Recognition of ClpS by a helical minibinder

The target was the ATP-dependent Clp protease adapter protein ClpS from Rhodospirillales: MSDGDKRKGDGRDDDGGRKGGGETPNTGVVIKARPKTRKPAMYKVLMLNDDYTPMEFVVHVLERFFQKNRDEATQIMLHVHRRGVGVCGVFTYEVAETKVTQVMDLARQNQHPLQCTIEKE

The starting binder had 68 residues: GPKETTEEEAEAFLEELRDLIRRFIAKARALGLEGDDDFFKDEADAEEMIREMREYYRKYIARRRALQ

Structure prediction before any mutation:
């Protein structure tokens, strides 16, 4: 699966979806100045492997805070174990930071050094 | 509440995990996903992961005991 990057907007088109209330000038240039999309930036919440946090705690965290069922949470836990890092979910910035805080708080309450961070997608 | 994993609890979790992994292998085969690095390709791969996780628990438990 590739997410190519690239080539968008080299001067082309894409005529916005909503329509602007009735004034439809030649929008090719003027529209180019407006933001191409209104999608908010999204952030991955990443979980890091460590040698001290029990694996069932990791599964529990994924079920509780990332709405994963047991099979999904187990797959992510195994990925983190094998690769050192894994994606728990993708959210807007404010939600991703809240998830990181919730995970880190619960881990500390249980005296586990589990760490999460975010990364812009 | 928070829990410290004992050897008995670790083995019980590993048995449940083995069963989940076997079901996952069967499901991945049905979907044509064999060979993905994030999926187990056969039962021998699953048993290797279970041994690896058992070693993880042994280190965890030993470390907790050393801190007492």
């Amino acid at each position: 699966m590739s997410d190519g990057d690239k080539r968008k907007g080299d001067g082309r088109d894409d005529d916005g979806g909503r329509k602007g209330g009735g004034e439809t000038p030649n929008t090719g240039v003027v529209i180019k100045a407006r933001p191409k999309t209104r999608k908010p930036a999204m952030y991955k919440v990443l979980m890091l492997n460590d040698d001290y946090t029990p694996m069932e705690f990791v599964v529990h965290v994924l079920e509780r805070f990332f709405q994963k069922n047991r099979d999904e949470a187990t797959q992510i836990m195994l990925h983190v174990h094998r690769r050192g890092v894994g994606v728990c979910g993708v959210f807007t910035y404010e939600v991703a930071e809240t998830k990181v805080t919730q995970v880190m708080d619960l881990a500390r309450q249980n005296q586990h050094p589990l760490q999460c961070t975010i990364e812009k997608e | 509440g928070p829990k410290e994993t004992t050897e008995e609890e670790a083995e019980a979790f590993l048995e449940e995990l083995r069963d989940l992994i076997r079901r996952f292998i069967a499901k991945a085969r049905a979907l044509g996903l064999e060979g993905d690095d994030d999926f187990f390709k056969d039962e021998a791969d699953a048993e290797e992961m279970i041994r690896e996780m058992r070693e993880y628990y042994r280190k965890y438990i030993a470390r907790r005991r050393a801190l007492q």

The target site comprised a loop from Asp51 to Pro54, the adjoining helical residues Met55 and Glu56, and a helical stretch from Arg70 to Arg83. It mixed nonpolar, polar and charged side chains.

Every structure and outcome here was predicted, and none was measured. Each step was compared with the parent, the best design up to that point.

1. Our calculations indicated that mutating glutamate 52 to tyrosine, in the binder's second helix, disfavored complex formation. Neither the starting design nor this variant could be placed reliably on ClpS, so no contact explained the cost of trading a charge for an aromatic ring.

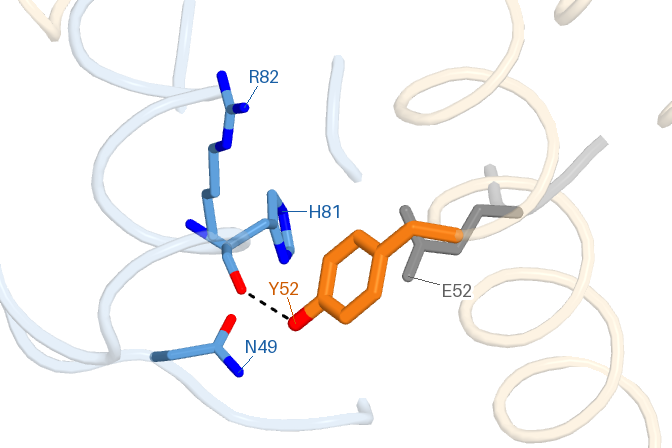
Glutamate 52 to tyrosine, with the old side chain gray, the new one orange, and target Asn49, His81 and Arg82 blue. Only one of the repeated predictions is pictured each time, with dashes for its possible hydrogen bonds; the text counts only contacts that most of the models share.

2. Set against the parent, a variant combining phenylalanine 40 to tyrosine, in the loop between the helices, with tyrosine 57 to asparagine, in the second helix, was predicted to bind about equally. Its placement remained uncertain, and the separate effects of the mutations were unknown.

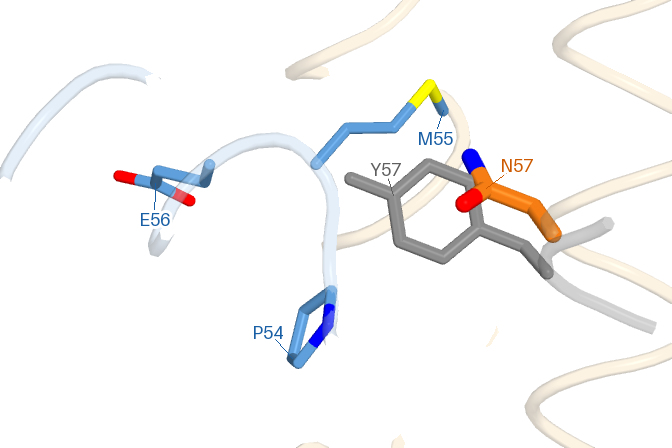
Tyrosine 57 to asparagine, with target Pro54, Met55 and Glu56.

3. Phenylalanine 40 to tryptophan was flagged as probably indistinguishable from the parent in predicted binding. The larger ring rested against target Leu78, a reasonable nonpolar pairing that brought no evident advantage.

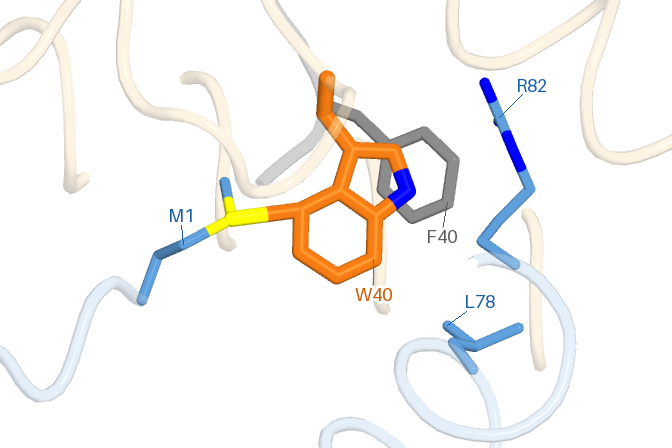
Phenylalanine 40 to tryptophan, with target Leu78 and Arg82.

4. With aspartate 45 to asparagine and tyrosine 57 to arginine, both in the second helix, the binder was expected to hold ClpS less avidly than the parent. Both mutations made the helix more positive, but without a dependable model of the complex the cause stayed open.

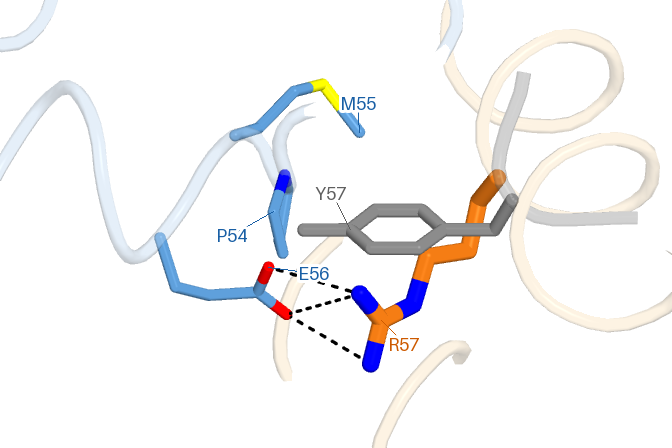
Tyrosine 57 to arginine, with target Pro54, Met55 and Glu56.

5. The computed effect of methionine 49 to lysine with tyrosine 57 to phenylalanine was to reduce binding. The second helix gained a charge and lost a hydroxyl group. No trustworthy arrangement emerged, and neither mutation could be blamed alone.

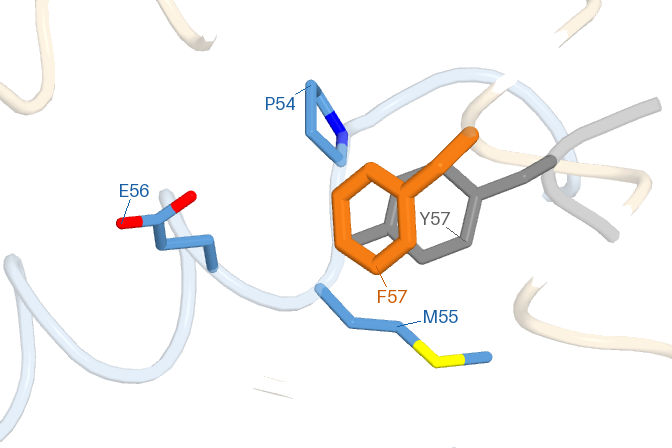
Tyrosine 57 to phenylalanine, with target Pro54, Met55 and Glu56.

6. Calculations indicated that aspartate 37 to threonine, in the connecting loop, was neutral toward complex formation. Removing this charge left the binder's position on the target unresolved.

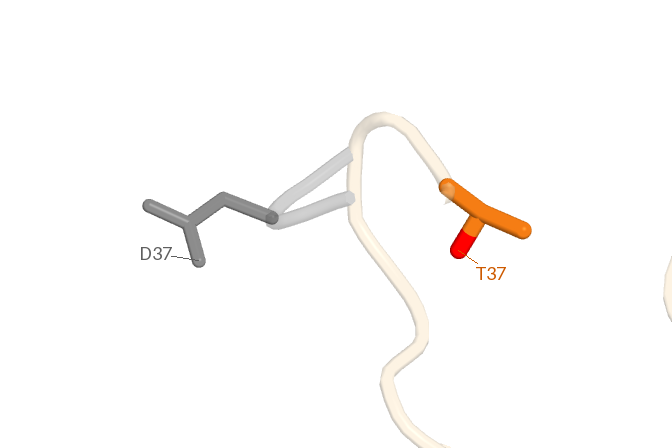
Aspartate 37 to threonine, with the old binder overlaid on the new pose and no target residue near enough to draw.

7. Compared with the parent, a variant carrying glutamate 52 to leucine and tyrosine 56 to lysine was predicted to bind much the same. These second-helix mutations yielded no reliable contacts to interpret, and the starting design remained the parent.

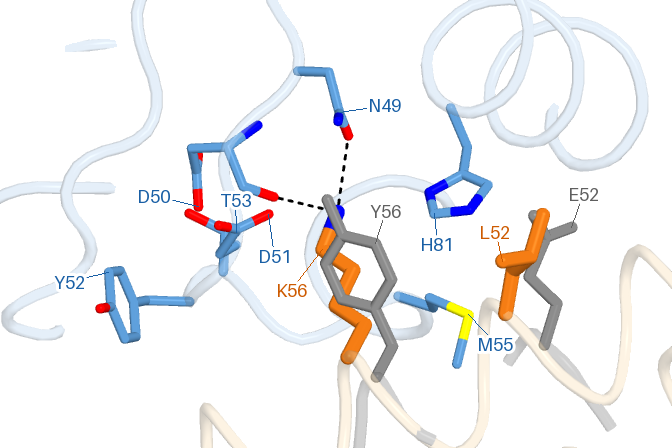
Glutamate 52 to leucine and tyrosine 56 to lysine, with target Asp51, Tyr52, Met55 and His81.

8. Threonine 5 to tyrosine with phenylalanine 39 to leucine, both in loops, was flagged by the calculations as probably far tighter than the parent. The binder now took a defined position, with Tyr5 against target Pro54 and Glu56, and Leu39 against target Leu78, His79 and Arg83. A branched leucine may have fitted that helical surface better than a broad ring, while tyrosine could cover the proline, but their contributions were not separated. Both were carried forward.

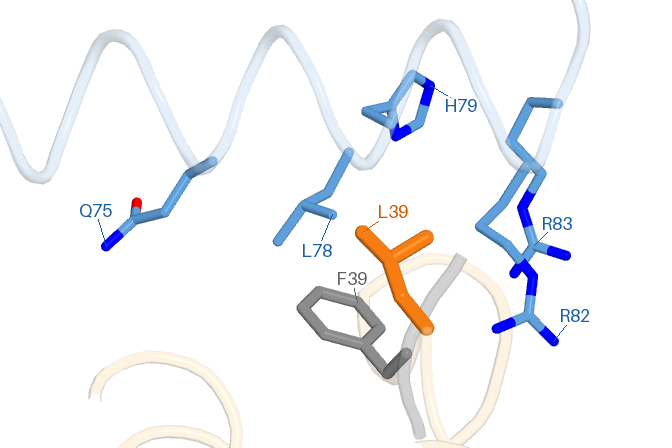
Phenylalanine 39 to leucine, with target Leu78, His79 and Arg83, and the old binder overlaid on the new pose.

9. With glutamate 4 to isoleucine, in the amino-terminal loop, the binder was expected to hold ClpS more avidly than the parent. Glu4 had made no persistent contact, whereas Ile4 lay against target Glu56 and hydrogen-bonded to it through the binder backbone. Removing a like charge near Glu56 plausibly helped. Elsewhere, binder Gly35 and Asp36 engaged target Arg83 and binder Met49 reached target Met55, although Tyr5 lost its contacts and binder Leu17 left target Met77. This variant became the parent.

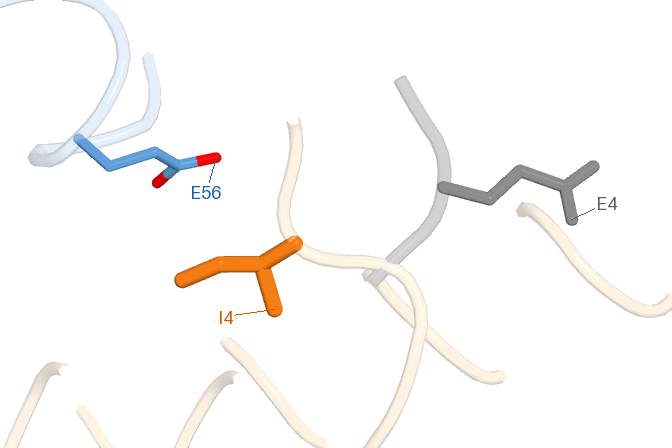
Glutamate 4 to isoleucine, with target Glu56, and the old binder overlaid on the new pose.

10. The predicted effect of methionine 49 to aspartate, in the second helix, was to reduce binding. Methionine had touched target Met55, Leu78 and His81, while aspartate formed a hydrogen bond to His81 and a salt bridge with target Arg82. The new polar bonds apparently did not repay the lost nonpolar contact and the accompanying release of target Arg83 by binder Gly35 and Asp36.

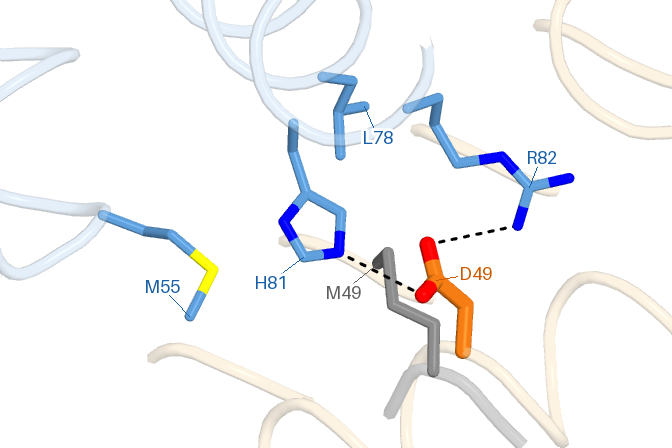
Methionine 49 to aspartate, with target Met55, Leu78, His81 and Arg82.

11. Our calculations indicated that tyrosine 57 to glutamine strongly disfavored complex formation. The tyrosine had lain against target Pro54 and Glu56, hydrogen-bonding to the backbone of Met55 and Glu56 and to the Glu56 side chain. Glutamine merely contacted Met55, and the binder's connecting loop also lost contacts with target Arg83. The rigid ring probably supplied both a packing surface and a well-placed hydroxyl, which a shorter, flexible amide could not reproduce.

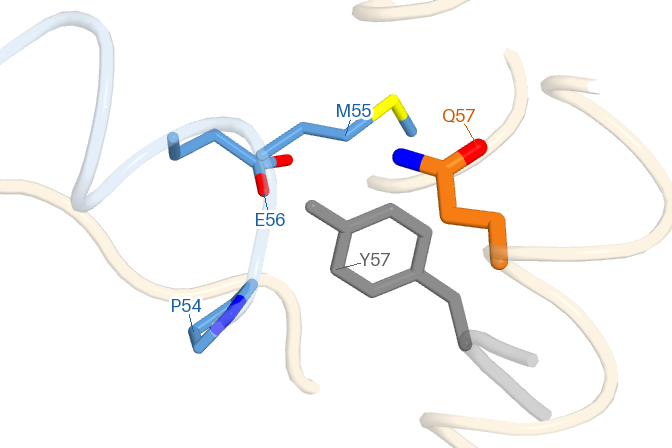
Tyrosine 57 to glutamine, with target Pro54, Met55 and Glu56.

12. Beside the parent, the aspartate 36 to glutamate variant was modelled as binding equally well. In the connecting loop, Asp36 had made a hydrogen bond to target His79 and a salt bridge with target Arg83. The longer glutamate held neither, suggesting that these bonds added little, as is common where water competes for charged groups.

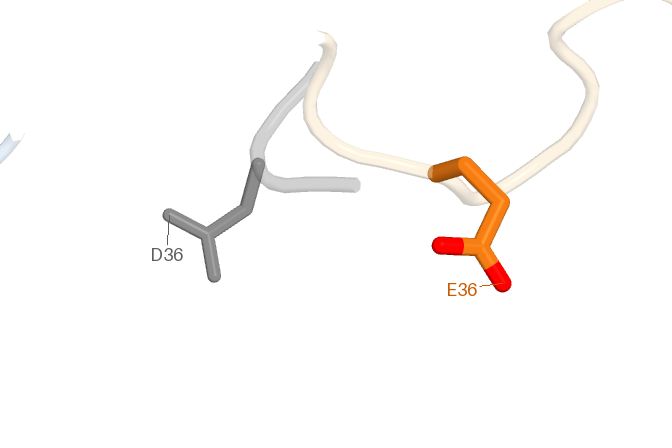
Aspartate 36 to glutamate, with the old binder overlaid on the new pose and no target residue near enough to draw.

13. Leucine 17 to tyrosine, in the first helix, was flagged as probably far looser than the parent in predicted binding. Leucine had met target Leu78, but with tyrosine the binder could no longer be placed reliably. A bulky, polar-tipped ring presumably did not fit this nonpolar patch.

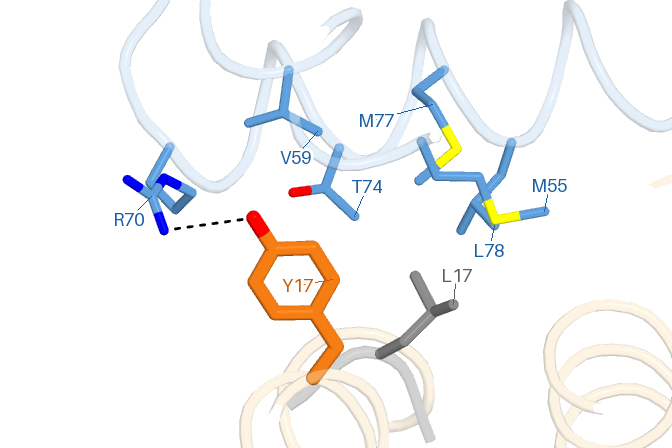
Leucine 17 to tyrosine, with target Met55, Thr74, Met77 and Leu78.

14. The phenylalanine 24 to methionine variant, also altered in the first helix, was expected to bind more avidly than the parent. Phe24 had made no lasting target contact, whereas methionine settled against target Gln75 and Leu78 as binder Leu17 withdrew from Leu78. The flexible chain may have reached a surface inaccessible to the ring. The mutation was retained.

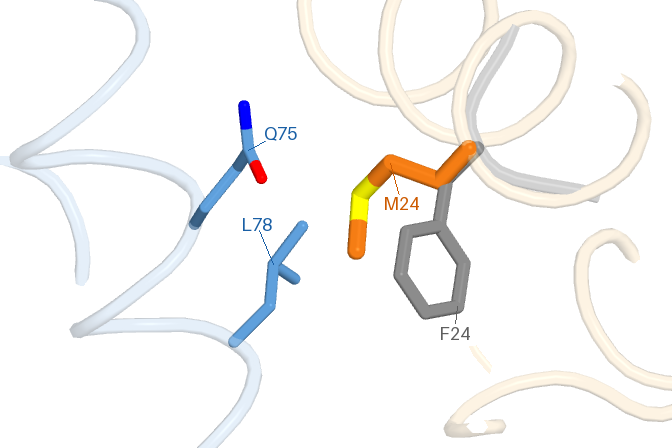
Phenylalanine 24 to methionine, with target Gln75 and Leu78.

15. Methionine 49 to aspartate, repeated in this parent, did essentially nothing to predicted binding. Contacts with target Leu78 and His81 gave way to a salt bridge with target Arg82. Unlike in step 10, the loop's bonds to target Arg83 survived, and binder Met24 now also covered Leu78. Either difference might explain the tolerance. The parent kept Met49.

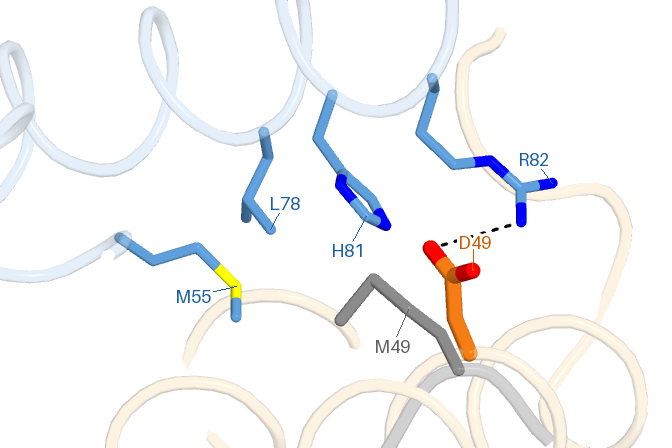
Methionine 49 to aspartate, with target Met55, Leu78, His81 and Arg82.

16. Calculations indicated that tyrosine 56 to tryptophan, in the second helix, was neutral toward complex formation. Both rings lay against target Tyr52 and Pro54. Tryptophan added target Thr53 and moved a hydrogen bond from the backbone of Tyr52 to that of Asp51. This target loop seemed to accept either aromatic hydrogen-bond donor.

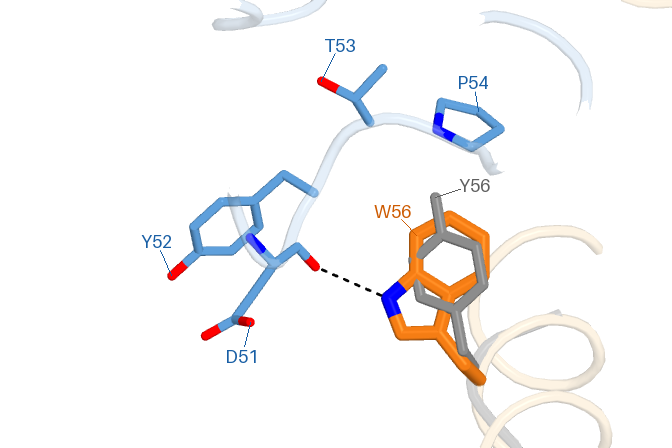
Tyrosine 56 to tryptophan, with target Asp51, Tyr52, Thr53 and Pro54.

17. Relative to the parent, the proline 2 to lysine variant was predicted to bind about the same. Proline had only grazed target Glu56 and Arg70, and lysine brushed target Glu56, His60 and Glu63. This terminal loop position was probably too peripheral for the added charge to matter.

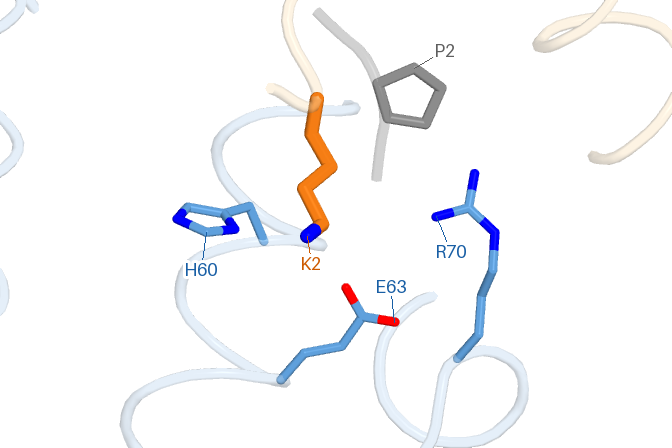
Proline 2 to lysine, with target His60, Glu63 and Arg70.

18. Leucine 17 to histidine with methionine 49 to threonine was flagged by the calculations as probably far looser than the parent. Where Leu17 had made only glancing contact, histidine pressed against target Thr74, Met77 and Leu78. Threonine exchanged methionine's contacts with target Leu78 and His81 for a hydrogen bond to Arg82, and binder Gly35 released target Arg83. A penalty for a polar ring at position 17 would agree with step 13, but neither mutation was tested alone.

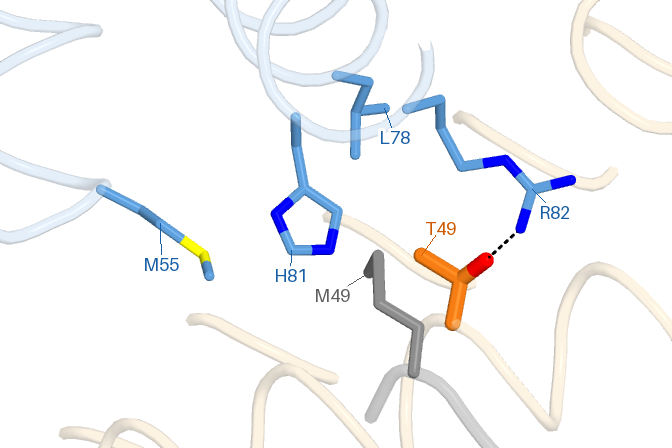
Methionine 49 to threonine, with target Met55, Leu78, His81 and Arg82.

19. With leucine 20 to phenylalanine in the first helix and isoleucine 61 to leucine in the second, the binder was expected to hold ClpS about as well as the parent. Phe20 kept leucine's contacts with target Thr74 and Gln75 and added Asp71 and Leu78. Binder Arg23 lost its salt bridge with Asp71, perhaps offsetting the gain. Neither residue at position 61 engaged the target consistently.

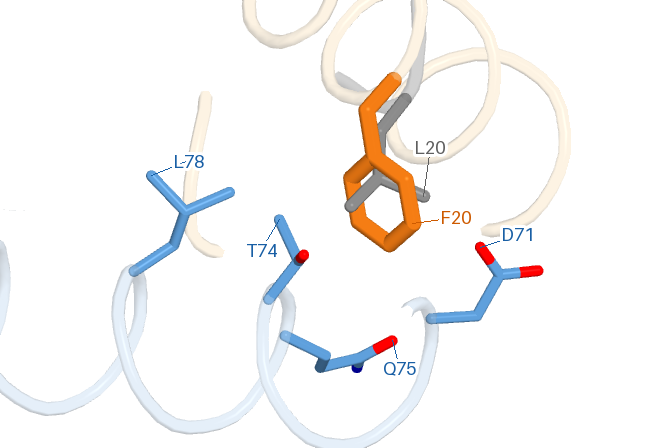
Leucine 20 to phenylalanine, with target Asp71, Thr74, Gln75 and Leu78.

The best design came from step 14, carried Ile4, Tyr5, Met24 and Leu39, and was predicted to bind far better than the start: GPKIYTEEEAEAFLEELRDLIRRMIAKARALGLEGDDDLFKDEADAEEMIREMREYYRKYIARRRALQ

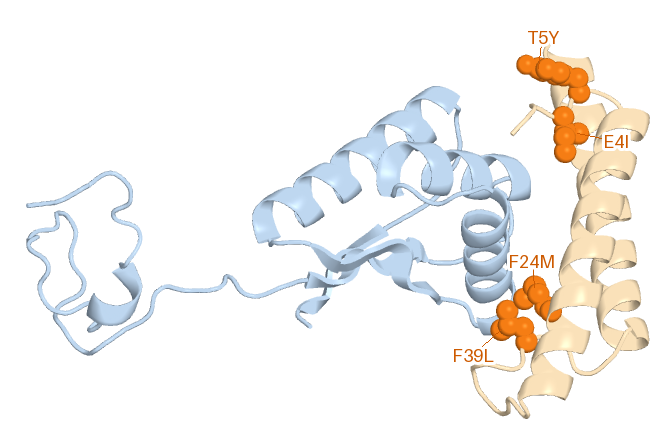
The final complex, with the target pale blue, the binder pale orange, and side chains differing from the start as orange spheres.

The predictions favored nonaromatic, nonpolar side chains around target Leu78, which was covered by binder Ile21, Met24, Leu39 and Met49. Methionine helped on its own at position 24, whereas Leu39 arrived together with Tyr5, and the need for Met49 depended on the parent. Around target Tyr52 to Glu56, they favored tyrosine at binder position 57, accepted tyrosine or tryptophan at 56, and preferred isoleucine to glutamate at 4. Binder Phe13, Met53 and Tyr60 completed this patch but were not varied.

Salt bridges joined binder Glu16, Arg23, Asp36 and Asp45 to target Arg70, Asp71, Arg83 and Arg82, respectively, although the Asp36 bridge appeared dispensable. The predictions argued against placing polar rings at binder position 17, giving up the ring and hydrogen bonds of Tyr57, or expecting a gain from a salt bridge made at the expense of nonpolar contact.